# Reading an antibody interface on a Burkholderiales monooxygenase, mutation by mutation

## The starting design

The target is an antibiotic biosynthesis monooxygenase from Burkholderiales; the sequence used may be one domain of it. The binder is an antibody Fv, and residues are numbered sequentially along each chain.

Target: MIIEVTTLHIHPGQNQAFEAAITQAAQSFIAPFPGCLGYSIRRCIEERSQYVIEIRWKTLEDHMEGFRKSKVFTAWRAAISEHFAQAPGTFHYECLEQYSA

Starting design: VH: QVQLLESGGKLVKPGGSLRLSCAASGFTYDLLGDIWIRQAPGKGLEWISYIFGSGRRKIYADSLMGRFTISRDNAKNSLYLQMNSLRTEDTAVYYCARLSVALLELKWSVDLELHWGQGTLVTVSS VL: DIVMTQSPLSLPVTPGEPASISCRSSQSFDDDWHPNDLEWYLQKPGQSPQLLIYLVSNRESGVPDRFSGSGSGTDFTLKISRVEAEDAGVYYCMQEVNHRYTFGGGTKVEIK

The two are predicted to dock like this:
């Protein structure tokens, strides 16, 4: 399991529209995509124009060779990119430890 | 089934104005963008404008010099092109197109493509 | 805006023979968020353009396997392994970058 962490920076004043768009787009394009194990969308408390989407992928290849090279990625980008103030930043993580209280 | 239908094309004198309409139906996801493209008689395809799914942000080909305005009415599922200061070189078939998504029954997959209308003819002549 | 240059402008072909159409982009685009999405379209007489190839080399559903796309960087090619009468029309390459769409000048394929 690999975790994609994508940081999004949104134009000021577009938060509500962006939150509606990314929620609908994630349900349509991320949730059903092969290899997606789940996702979460988070709004930064300190910087209100900054968001993170975290996507759990079965493998790195499911994201980079599957999703990123599909028509679904084109639809995903088209649905949300209107709101971007800058290019998104993406990194992938392996889980070393997970604790739940 | 998805459909785009352009209307409003007619004969207009140079310097005139014209508004084209594009009615969309059958699309299951409408947050994606729309475009206008034209084709002069015997010539190639020329992109005119893009509008984002919200209708708020718009992009134009540099060659149009602010003479054309794209707009979208999401409540009516319609796309518009307002053309002002028309010139004879604006004579063309005008197409609307939409990036569409279809969810296939029995399989979770996305069929994404640019769907084109049938076109409407604008003639600019004195 | 980018410029897409197609060659040849006209391509007369005998049925059953191969055909090759070249498309060159004035700029190269391919990064993590904007993969190269060069497309090929066929416009048959009296019709709207129809998608043949997307993302450089992927055939659209229902497109015969005699059509193939290839290329990278700024240079792209559409090949038809054996041209059929129904393949007549004008072929366009198209590239989308930051929601701007640019078409090549077109290649008219005529069946002799």
């Amino acid at each position: 399991m690999i975790i994609e962490v994508t940081t999004l920076h949104i134009h000021p004043g577009q938060n509500q529209a962006f939150e509606a768009a990314i929620t609908q787009a994630a349900q349509s394009f991320i949730a059903p995509f092969p290899g997606c194990l789940g996702y979460s969308i988070r709004r930064c408390i300190e910087e209100r124009s900054q968001y993170v989407i975290e996507i759990r992928w079965k493998t790195l290849e499911d994201h980079m060779e599957g999703f990123r090279k599909s028509k679904v990625f084109t639809a995903w980008r088209a649905a949300i990119s209107e709101h971007f103030a800058q290019a998104p930043g993406t990194f992938h993580y392996e889980c070393l430890e997970q604790y739940s209280a | 089934q998805v459909q785009l239908l352009e209307s409003g094309g007619k004969l207009v004198k140079p310097g005139g104005s014209l508004r084209l309409s594009c009615a969309a139906s059958g699309f299951t996801y409408d947050l994606l963008g729309d475009i206008w493209i034209r084709q002069a008689p015997g010539k190639g395809l020329e992109w005119i404008s893009y509008i984002f799914g919200s209708g708020r942000r718009k992009i134009y080909a540099d060659s149009l010099m602010g003479r054309f305005t794209i707009s979208r009415d999401n409540a009516k599922n319609s796309l518009y092109l307002q053309m002002n200061s028309l010139r004879t070189e604006d004579t063309a078939v005008y197409y609307c197109a939409r990036l569409s998504v279809a969810l296939l029954e029995l399989k979770w997959s996305v069929d994404l493509e640019l769907h084109w209308g049938q076109g409407t003819l604008v003639t600019v002549s004195s | 805006d980018i410029v897409m240059t197609q060659s040849p402008l006209s391509l007369p072909v005998t049925p059953g023979e191969p055909a090759s159409i070249s498309c060159r982009s004035s700029q190269s685009f391919d990064d993590d968020w904007h993969p190269n999405d060069l497309e090929w379209y066929l416009q048959k007489p009296g019709q709207s353009p129809q998608l043949l190839i997307y993302l450089v080399s992927n055939r659209e559903s229902g497109v015969p396997d005699r059509f193939s796309g290839s290329g990278s960087g700024t240079d792209f090619t559409l090949k038809i392994s054996r041209v059929e009468a129904e393949d007549a029309g004008v072929y366009y390459c198209m590239q989308e970058v930051n929601h701007r769409y640019t078409f090549g000048g077109g290649t008219k394929v005529e069946i002799k």

No binding was ever measured here: the structures and the outcomes alike are computed by a structure prediction model.

In the starting pose, both chains sit on a surface built from target helices and the loops beside them. VH covers one side. Phe52 and Ser54 in CDR-H2 meet target Glu82, Ser54 through a hydrogen bond, while CDR-H3 lays Val101, Trp108, Val110 and Leu112 over target Phe29, Pro32, Val72 and Ala75. VL covers the other side. Trp33 in CDR-L1 is buried among target Phe73, Trp76, Arg77 and Pro88. Around it is a ring of charge: VL Asp37 and Glu96 pair with target Arg77, and VL Glu60 pairs with target Lys71. The target is thus greasy in the middle and largely basic on the VL side.

## VL Asp32Gln

The model says Asp32Gln leaves the interface with the target intact. Asp32, in CDR-L1, hydrogen-bonded to target Arg68 through its backbone, and Gln32 did the same. Since the contact does not come from the side chain, swapping an acid for a neutral amide probably had little to disturb. The running best stayed as it was.

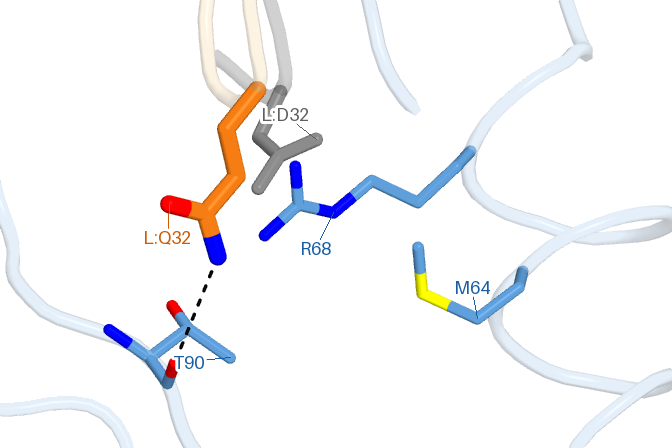
VL Asp32Gln, with the old side chain in gray, the new one in orange and target residues Met64, Arg68 and Thr90 in blue. Throughout, dashed lines are the polar contacts of just the one model drawn; the text counts only contacts that most of the models share.

## VH Ser54Asn

Against the running best, Ser54Asn is predicted to leave a poorer binder. Ser54, in CDR-H2, hydrogen-bonded to target Glu82. Asn could in principle do likewise, but the model could not settle on a position for it. The bulkier side chain may simply fit less well. The mutation was dropped.

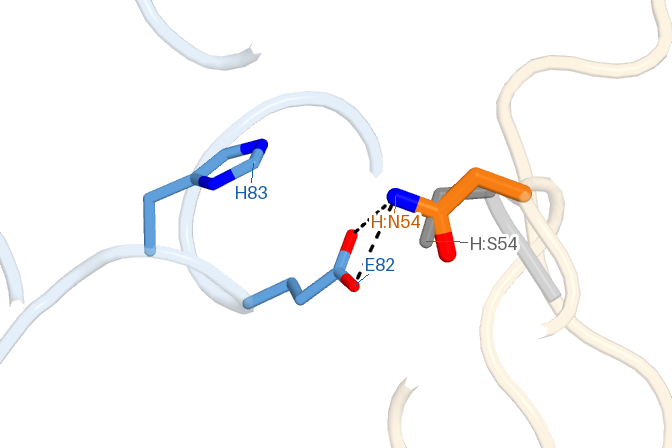
VH Ser54Asn beside target residues Glu82 and His83.

## VL Glu60Gln

If the binder is given Glu60Gln, it will likely bind the target no differently. Glu60, in CDR-L2, formed a salt bridge with target Lys71; Gln60 replaced it with a hydrogen bond to the same lysine. A polar partner without charge seems to be enough here. The running best was kept.

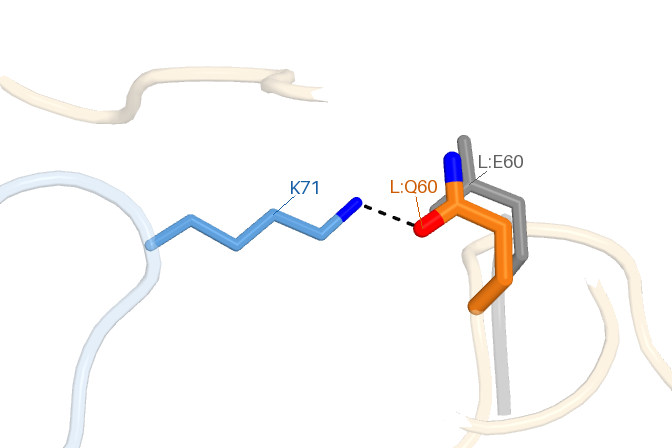
VL Glu60Gln beside target residue Lys71.

## VH Ser54Thr + Val101Asp

The model says this pair weakens the interface with the target. Thr54 lost the confident hydrogen bond that Ser54 made to target Glu82. In CDR-H3, Val101 had packed against target Phe29, and Asp101 had no reliable placement. An acid is a poor match for an aromatic ring, but the two mutations came together, so the loss cannot be assigned to either. Neither was carried forward.

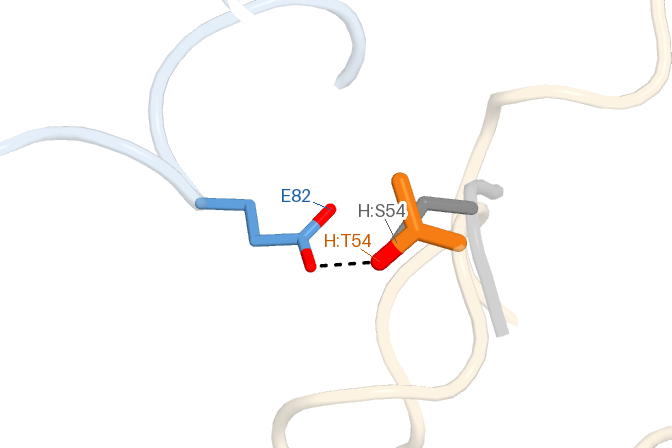
VH Ser54Thr, from the double variant, beside target residue Glu82.

## VH Ser54Met

Against the running best, Ser54Met is predicted to leave the binder a poorer one. The hydrogen bond to target Glu82 went, and Met54 had no well-defined position. Met is larger than Ser and has no polar group to offer the glutamate, which probably explains the result. Ser54 stayed.

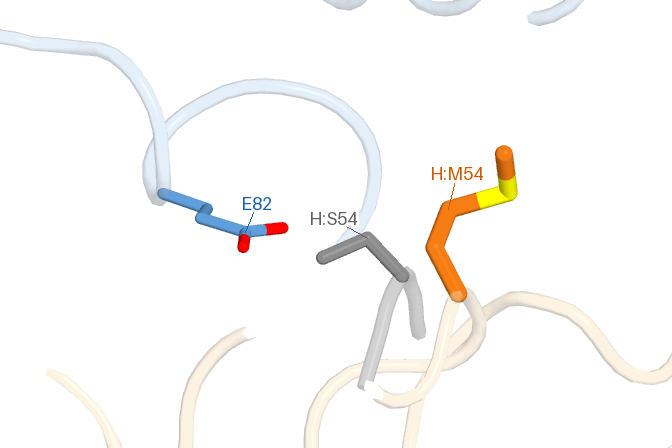
VH Ser54Met beside target residue Glu82.

## VH Arg56Met

If the binder is given Arg56Met, it will likely bind the target about as well as before. Arg56, in CDR-H2, only grazed target Ala17 and Glu82, and Met56 only grazed Glu82. With so little contact at stake, even losing a positive charge appears to cost nothing. The running best was unchanged.

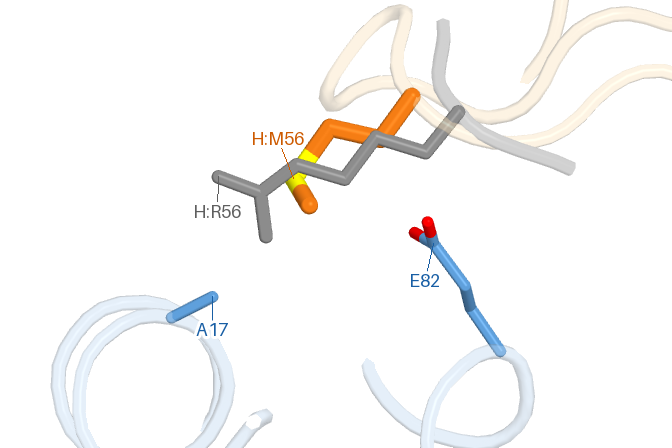
VH Arg56Met near target residues Ala17 and Glu82.

## VL His99Phe

The model says His99Phe strengthens the interface with the target. His99, in CDR-L3, made a hydrogen bond to target Ser81. Phe99 gave that up and lay across target Arg77, Ala78 and Ser81. Nearby, VL Trp33 exchanged a backbone hydrogen bond to target Arg77 for a hydrogen bond to Ser81, and VH Trp108 reached target Phe33. The likely gain is broader nonpolar contact from the phenyl ring. Phe99 was carried forward into the new running best.

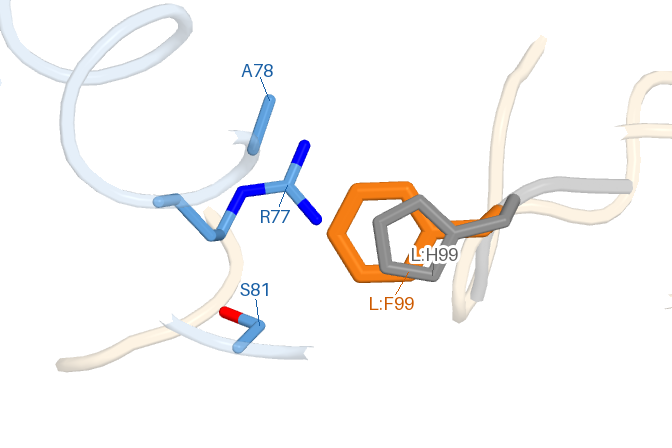
VL His99Phe beside target residues Arg77, Ala78 and Ser81.

## VH Leu31Arg + Ser54Asn

Against the running best, this pair is predicted to leave a poorer binder. Leu31, in CDR-H1, had been only lightly in touch with target Gln24, Ala78 and Ala79; Arg31 found no stable contact. Asn54 this time did hydrogen-bond to target Glu82, so that bond alone does not secure a good result. VH Trp108 also lost its packing on target Phe33. The contacts do not show which mutation did the harm, and both were dropped.

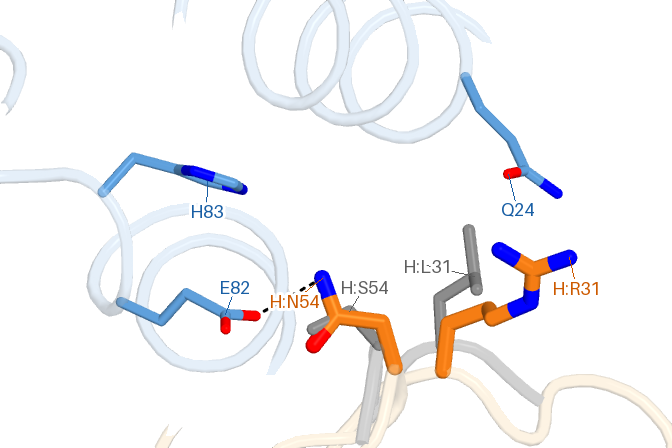
VH Leu31Arg and Ser54Asn near target residues Gln24, Glu82 and His83.

## VH Phe52Tyr

If the binder is given Phe52Tyr, it will likely bind the target far better. Phe52, in CDR-H2, packed on target Glu82. Tyr52 kept that packing, extended it to target Ser81 and added a hydrogen bond to Ser81. Some neighbors let go: VL Trp33 and Phe99 lost their contacts with Ser81, and VH Tyr29 lost target Gln24. The probable reason for the gain is that Tyr keeps the aromatic ring while its hydroxyl satisfies a polar residue. Tyr52 joined the running best.

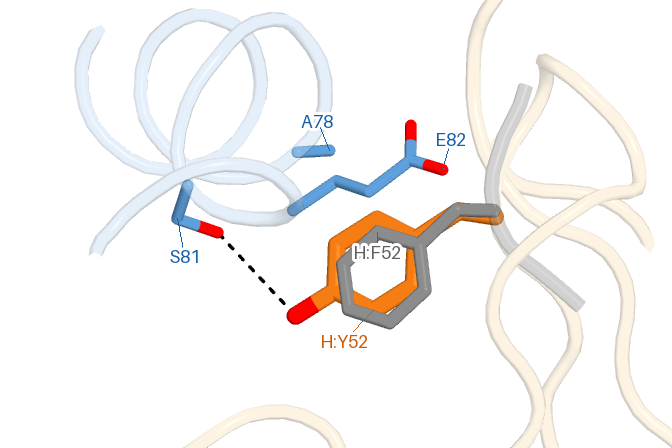
VH Phe52Tyr beside target residues Ala78, Ser81 and Glu82.

## VL Asp31Ser + Asp32Leu

The model says this pair strengthens the interface with the target. Asp31 had made no steady contact; Ser31 gained a backbone hydrogen bond to target Arg68. Leu32 kept the backbone hydrogen bond that Asp32 made to Arg68 and also packed on target Met64 and Thr90. Next door, VL Asp30 formed a salt bridge with Arg68. Leu32 plausibly helps by covering a nonpolar patch, but the two were never tried apart. Both were carried forward.

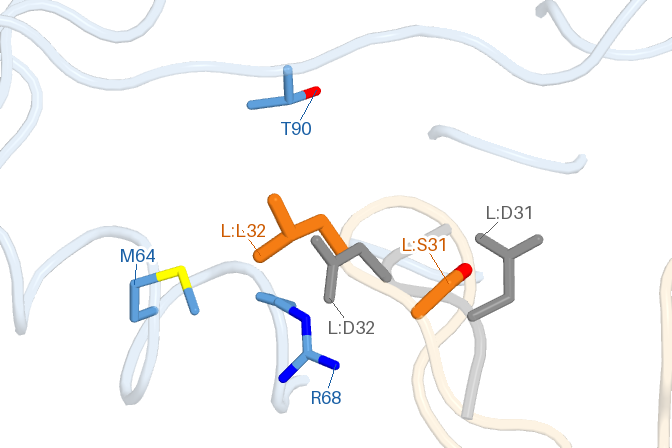
VL Asp31Ser and Asp32Leu beside target residues Met64, Arg68 and Thr90.

## VH Tyr52Phe + VL His34Asn

Against the running best, this pair is predicted to leave the binder a poorer one. Phe52 still packed on target Ser81 and Glu82 but lost the hydrogen bond to Ser81. VL Asn34, in CDR-L1, kept a hydrogen bond to target Arg77 without the packing His34 had supplied. VL Trp33 and Phe99 regained contacts with Ser81, evidently not enough to compensate. The lost hydroxyl is a plausible cause, though this variant cannot separate it from the change at 34. Tyr52 and His34 stayed.

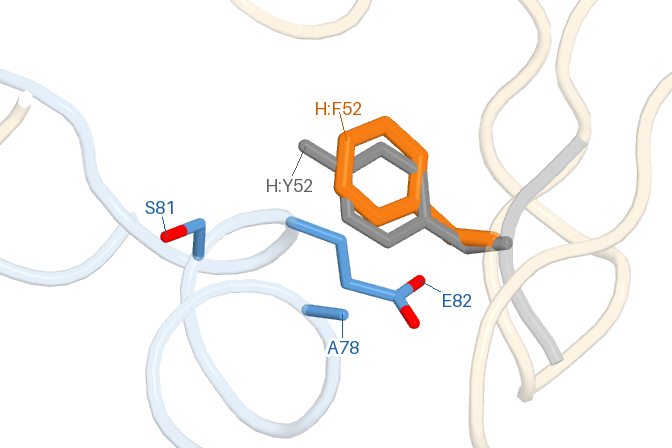
VH Tyr52Phe, from the double variant, beside target residues Ala78, Ser81 and Glu82.

## VH Tyr52Ile + Val110Gly

If the binder is given this pair, it will likely bind the target far worse. Ile52 packed only on target Glu82, with neither ring nor hydroxyl. Gly110, in CDR-H3, lost the packing of Val110 on target Phe29 and Val72. The damage spread: VH Arg57 lost its hydrogen bonds to the backbone of Ser81 and Glu82, and VH Asp111 its salt bridge with target Lys71. New contacts from VH Leu106 and Trp108 to target Ser28 did not make up for this. Both mutations remove side-chain contact, and the blame cannot be divided. Neither was kept.

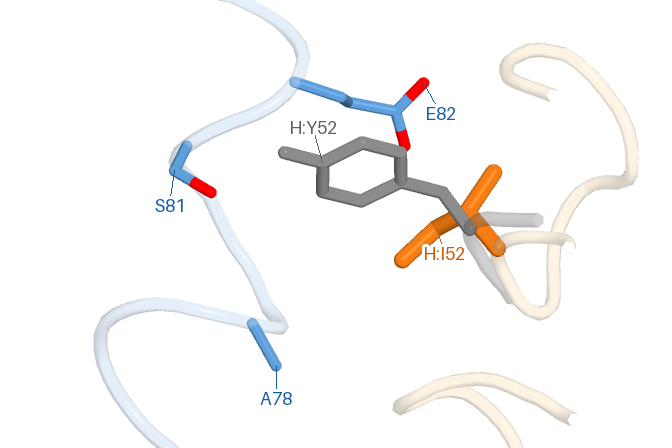
VH Tyr52Ile, from the double variant, beside target residues Ala78, Ser81 and Glu82.

## VH Arg57Thr

The model says Arg57Thr leaves the interface with the target intact. Arg57, in CDR-H2, hydrogen-bonded to the backbone of target Ser81 and Glu82 and packed on Glu82. The shorter Thr57 still packed on Glu82 and hydrogen-bonded to it, while VH Tyr52 picked up packing on target Ala78. Those replacements probably balance the loss. The running best kept Arg57.

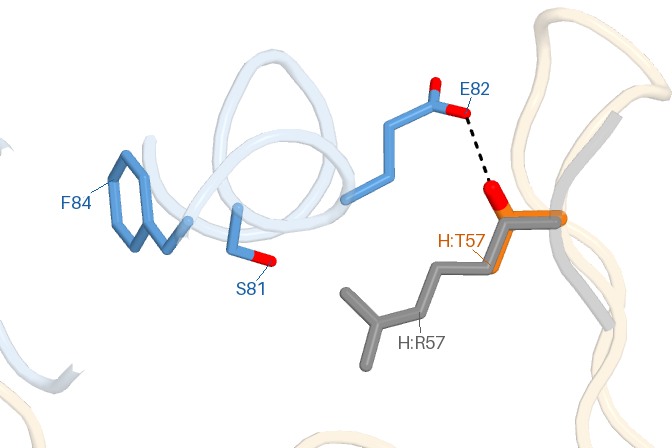
VH Arg57Thr beside target residues Ser81, Glu82 and Phe84.

## VH Tyr52Phe, alone

Against the running best, Tyr52Phe is predicted to leave a poorer binder. With no second mutation, the only chemical change was the loss of a hydroxyl. Phe52 kept its packing on target Glu82 but lost both the hydrogen bond and the packing to Ser81. VH Val110 also let go of target Phe29, while VH Tyr29 and VL Phe99 gained small contacts. The missing polar group is the likely cause. Tyr52 stayed.

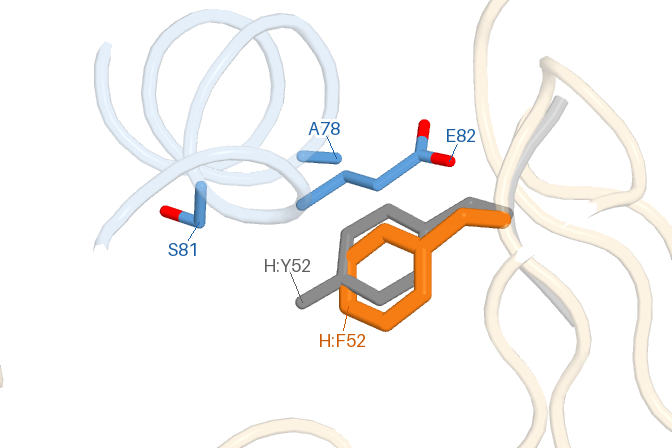
VH Tyr52Phe beside target residues Ala78, Ser81 and Glu82.

## VH Gly53Ala + Lys107Gly

If the binder is given this pair, it will likely bind the target better. Neither Gly53, in CDR-H2, nor Lys107, in CDR-H3, had touched the target steadily. Ala53 still did not, and Gly107 only skimmed target Ser28 and Pro32. Changes appeared elsewhere: VH Arg57 added a hydrogen bond to the backbone of target Phe84, VH Val110 packed on Lys71 and VL Trp33 on Thr6, while VH Asp111 lost its salt bridge with Lys71. These mixed shifts do not clearly explain the gain, nor say which mutation matters. Both were carried forward.

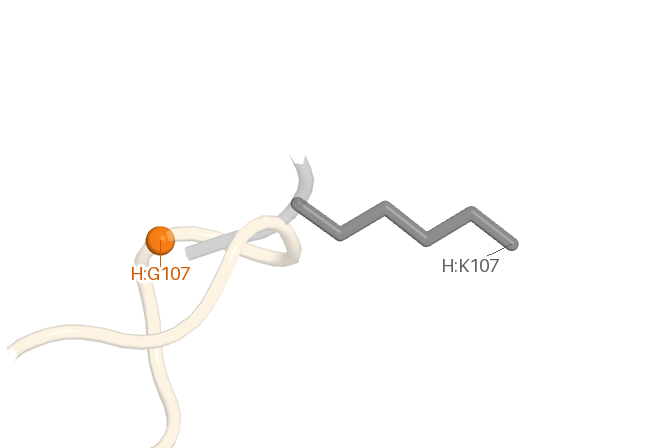
VH Lys107Gly, with the old binder laid onto the new pose; no target residue is close enough to be drawn.

## VH Tyr52Phe, on the updated binder

The model says Tyr52Phe greatly weakens the interface with the target. Again Phe52 kept target Glu82 and lost Ser81. This time the contacts gained with the previous pair went too: VH Arg57 to Phe84, VH Val110 to Lys71 and VL Trp33 to Thr6. Losing one hydroxyl seems to have unsettled more than its own bond. Tyr52 was retained.

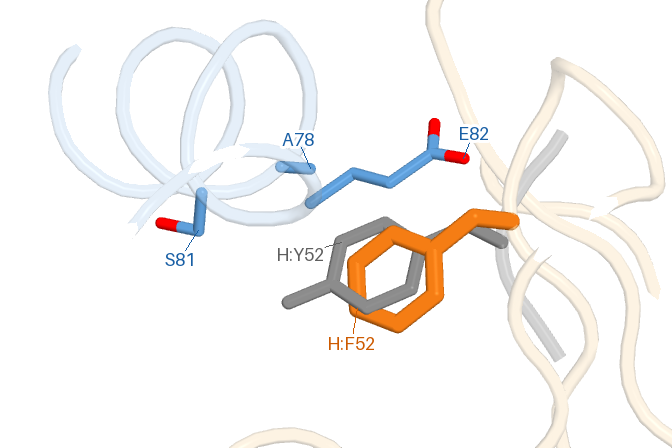
VH Tyr52Phe on the updated binder, beside target residues Ala78, Ser81 and Glu82.

## VL Glu60Tyr

Against the running best, Glu60Tyr is predicted to leave the binder a poorer one. Glu60 held target Lys71 in a salt bridge; Tyr60 made no steady contact. VL Asp37 also lost its salt bridge with target Arg77, and VH Arg57 its bond to Phe84. Unlike Gln, Tyr did not replace the polar contact with the lysine, which probably matters. Glu60 stayed.

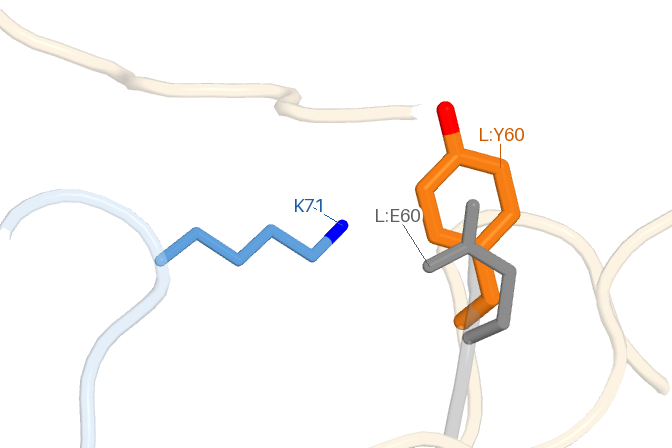
VL Glu60Tyr beside target residue Lys71.

## The final design

The overall best is the binder carrying VH Phe52Tyr, Gly53Ala and Lys107Gly with VL Asp31Ser, Asp32Leu and His99Phe. It is predicted to bind far better than the starting design, with a confidently modelled interface.

Final design: VH: QVQLLESGGKLVKPGGSLRLSCAASGFTYDLLGDIWIRQAPGKGLEWISYIYASGRRKIYADSLMGRFTISRDNAKNSLYLQMNSLRTEDTAVYYCARLSVALLELGWSVDLELHWGQGTLVTVSS VL: DIVMTQSPLSLPVTPGEPASISCRSSQSFDSLWHPNDLEWYLQKPGQSPQLLIYLVSNRESGVPDRFSGSGSGTDFTLKISRVEAEDAGVYYCMQEVNFRYTFGGGTKVEIK

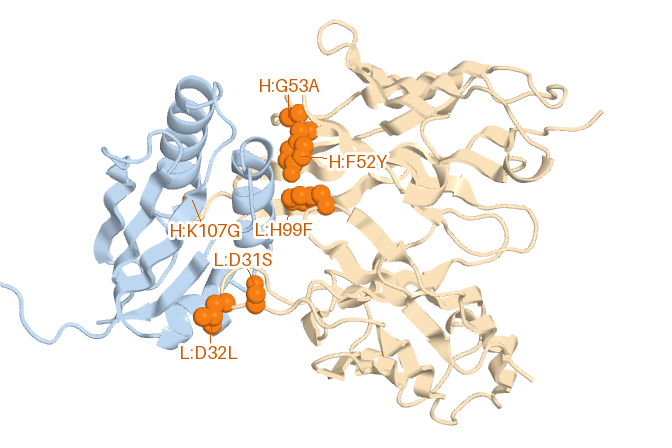
The whole final complex, with the target in pale blue, the binder in pale orange and the side chains that differ from the start as orange spheres.

## What this target wants from a binder

The predictions favor, above all, a tyrosine at VH 52: an aromatic ring against target Glu82 with a hydroxyl for Ser81. Every replacement for it scored as a loss, and Phe alone was enough to cause one. At VH 54 they favor a small serine beside Glu82; Asn and Met each looked worse alone, and Thr did in a pair.

On the VL side, they favor phenylalanine at 99, spread over target Arg77 and Ala78, and a partner for Lys71 at 60, where Glu and Gln served equally and Tyr did not. Ser31 with Leu32 is favored as a pair near Arg68 and Met64, with the share of each unknown. The benefit of VH Ala53 with Gly107 is likewise shared and unexplained.

VH 56 and 57 look tolerant, at least of Met and Thr respectively. Best avoided, with less certainty because each was tested only in company, are Gly at VH 110, Asp at VH 101 and Arg at VH 31. The broad pattern is nonpolar side chains over the target's greasy center, and polar or acidic ones facing its lysine and arginines.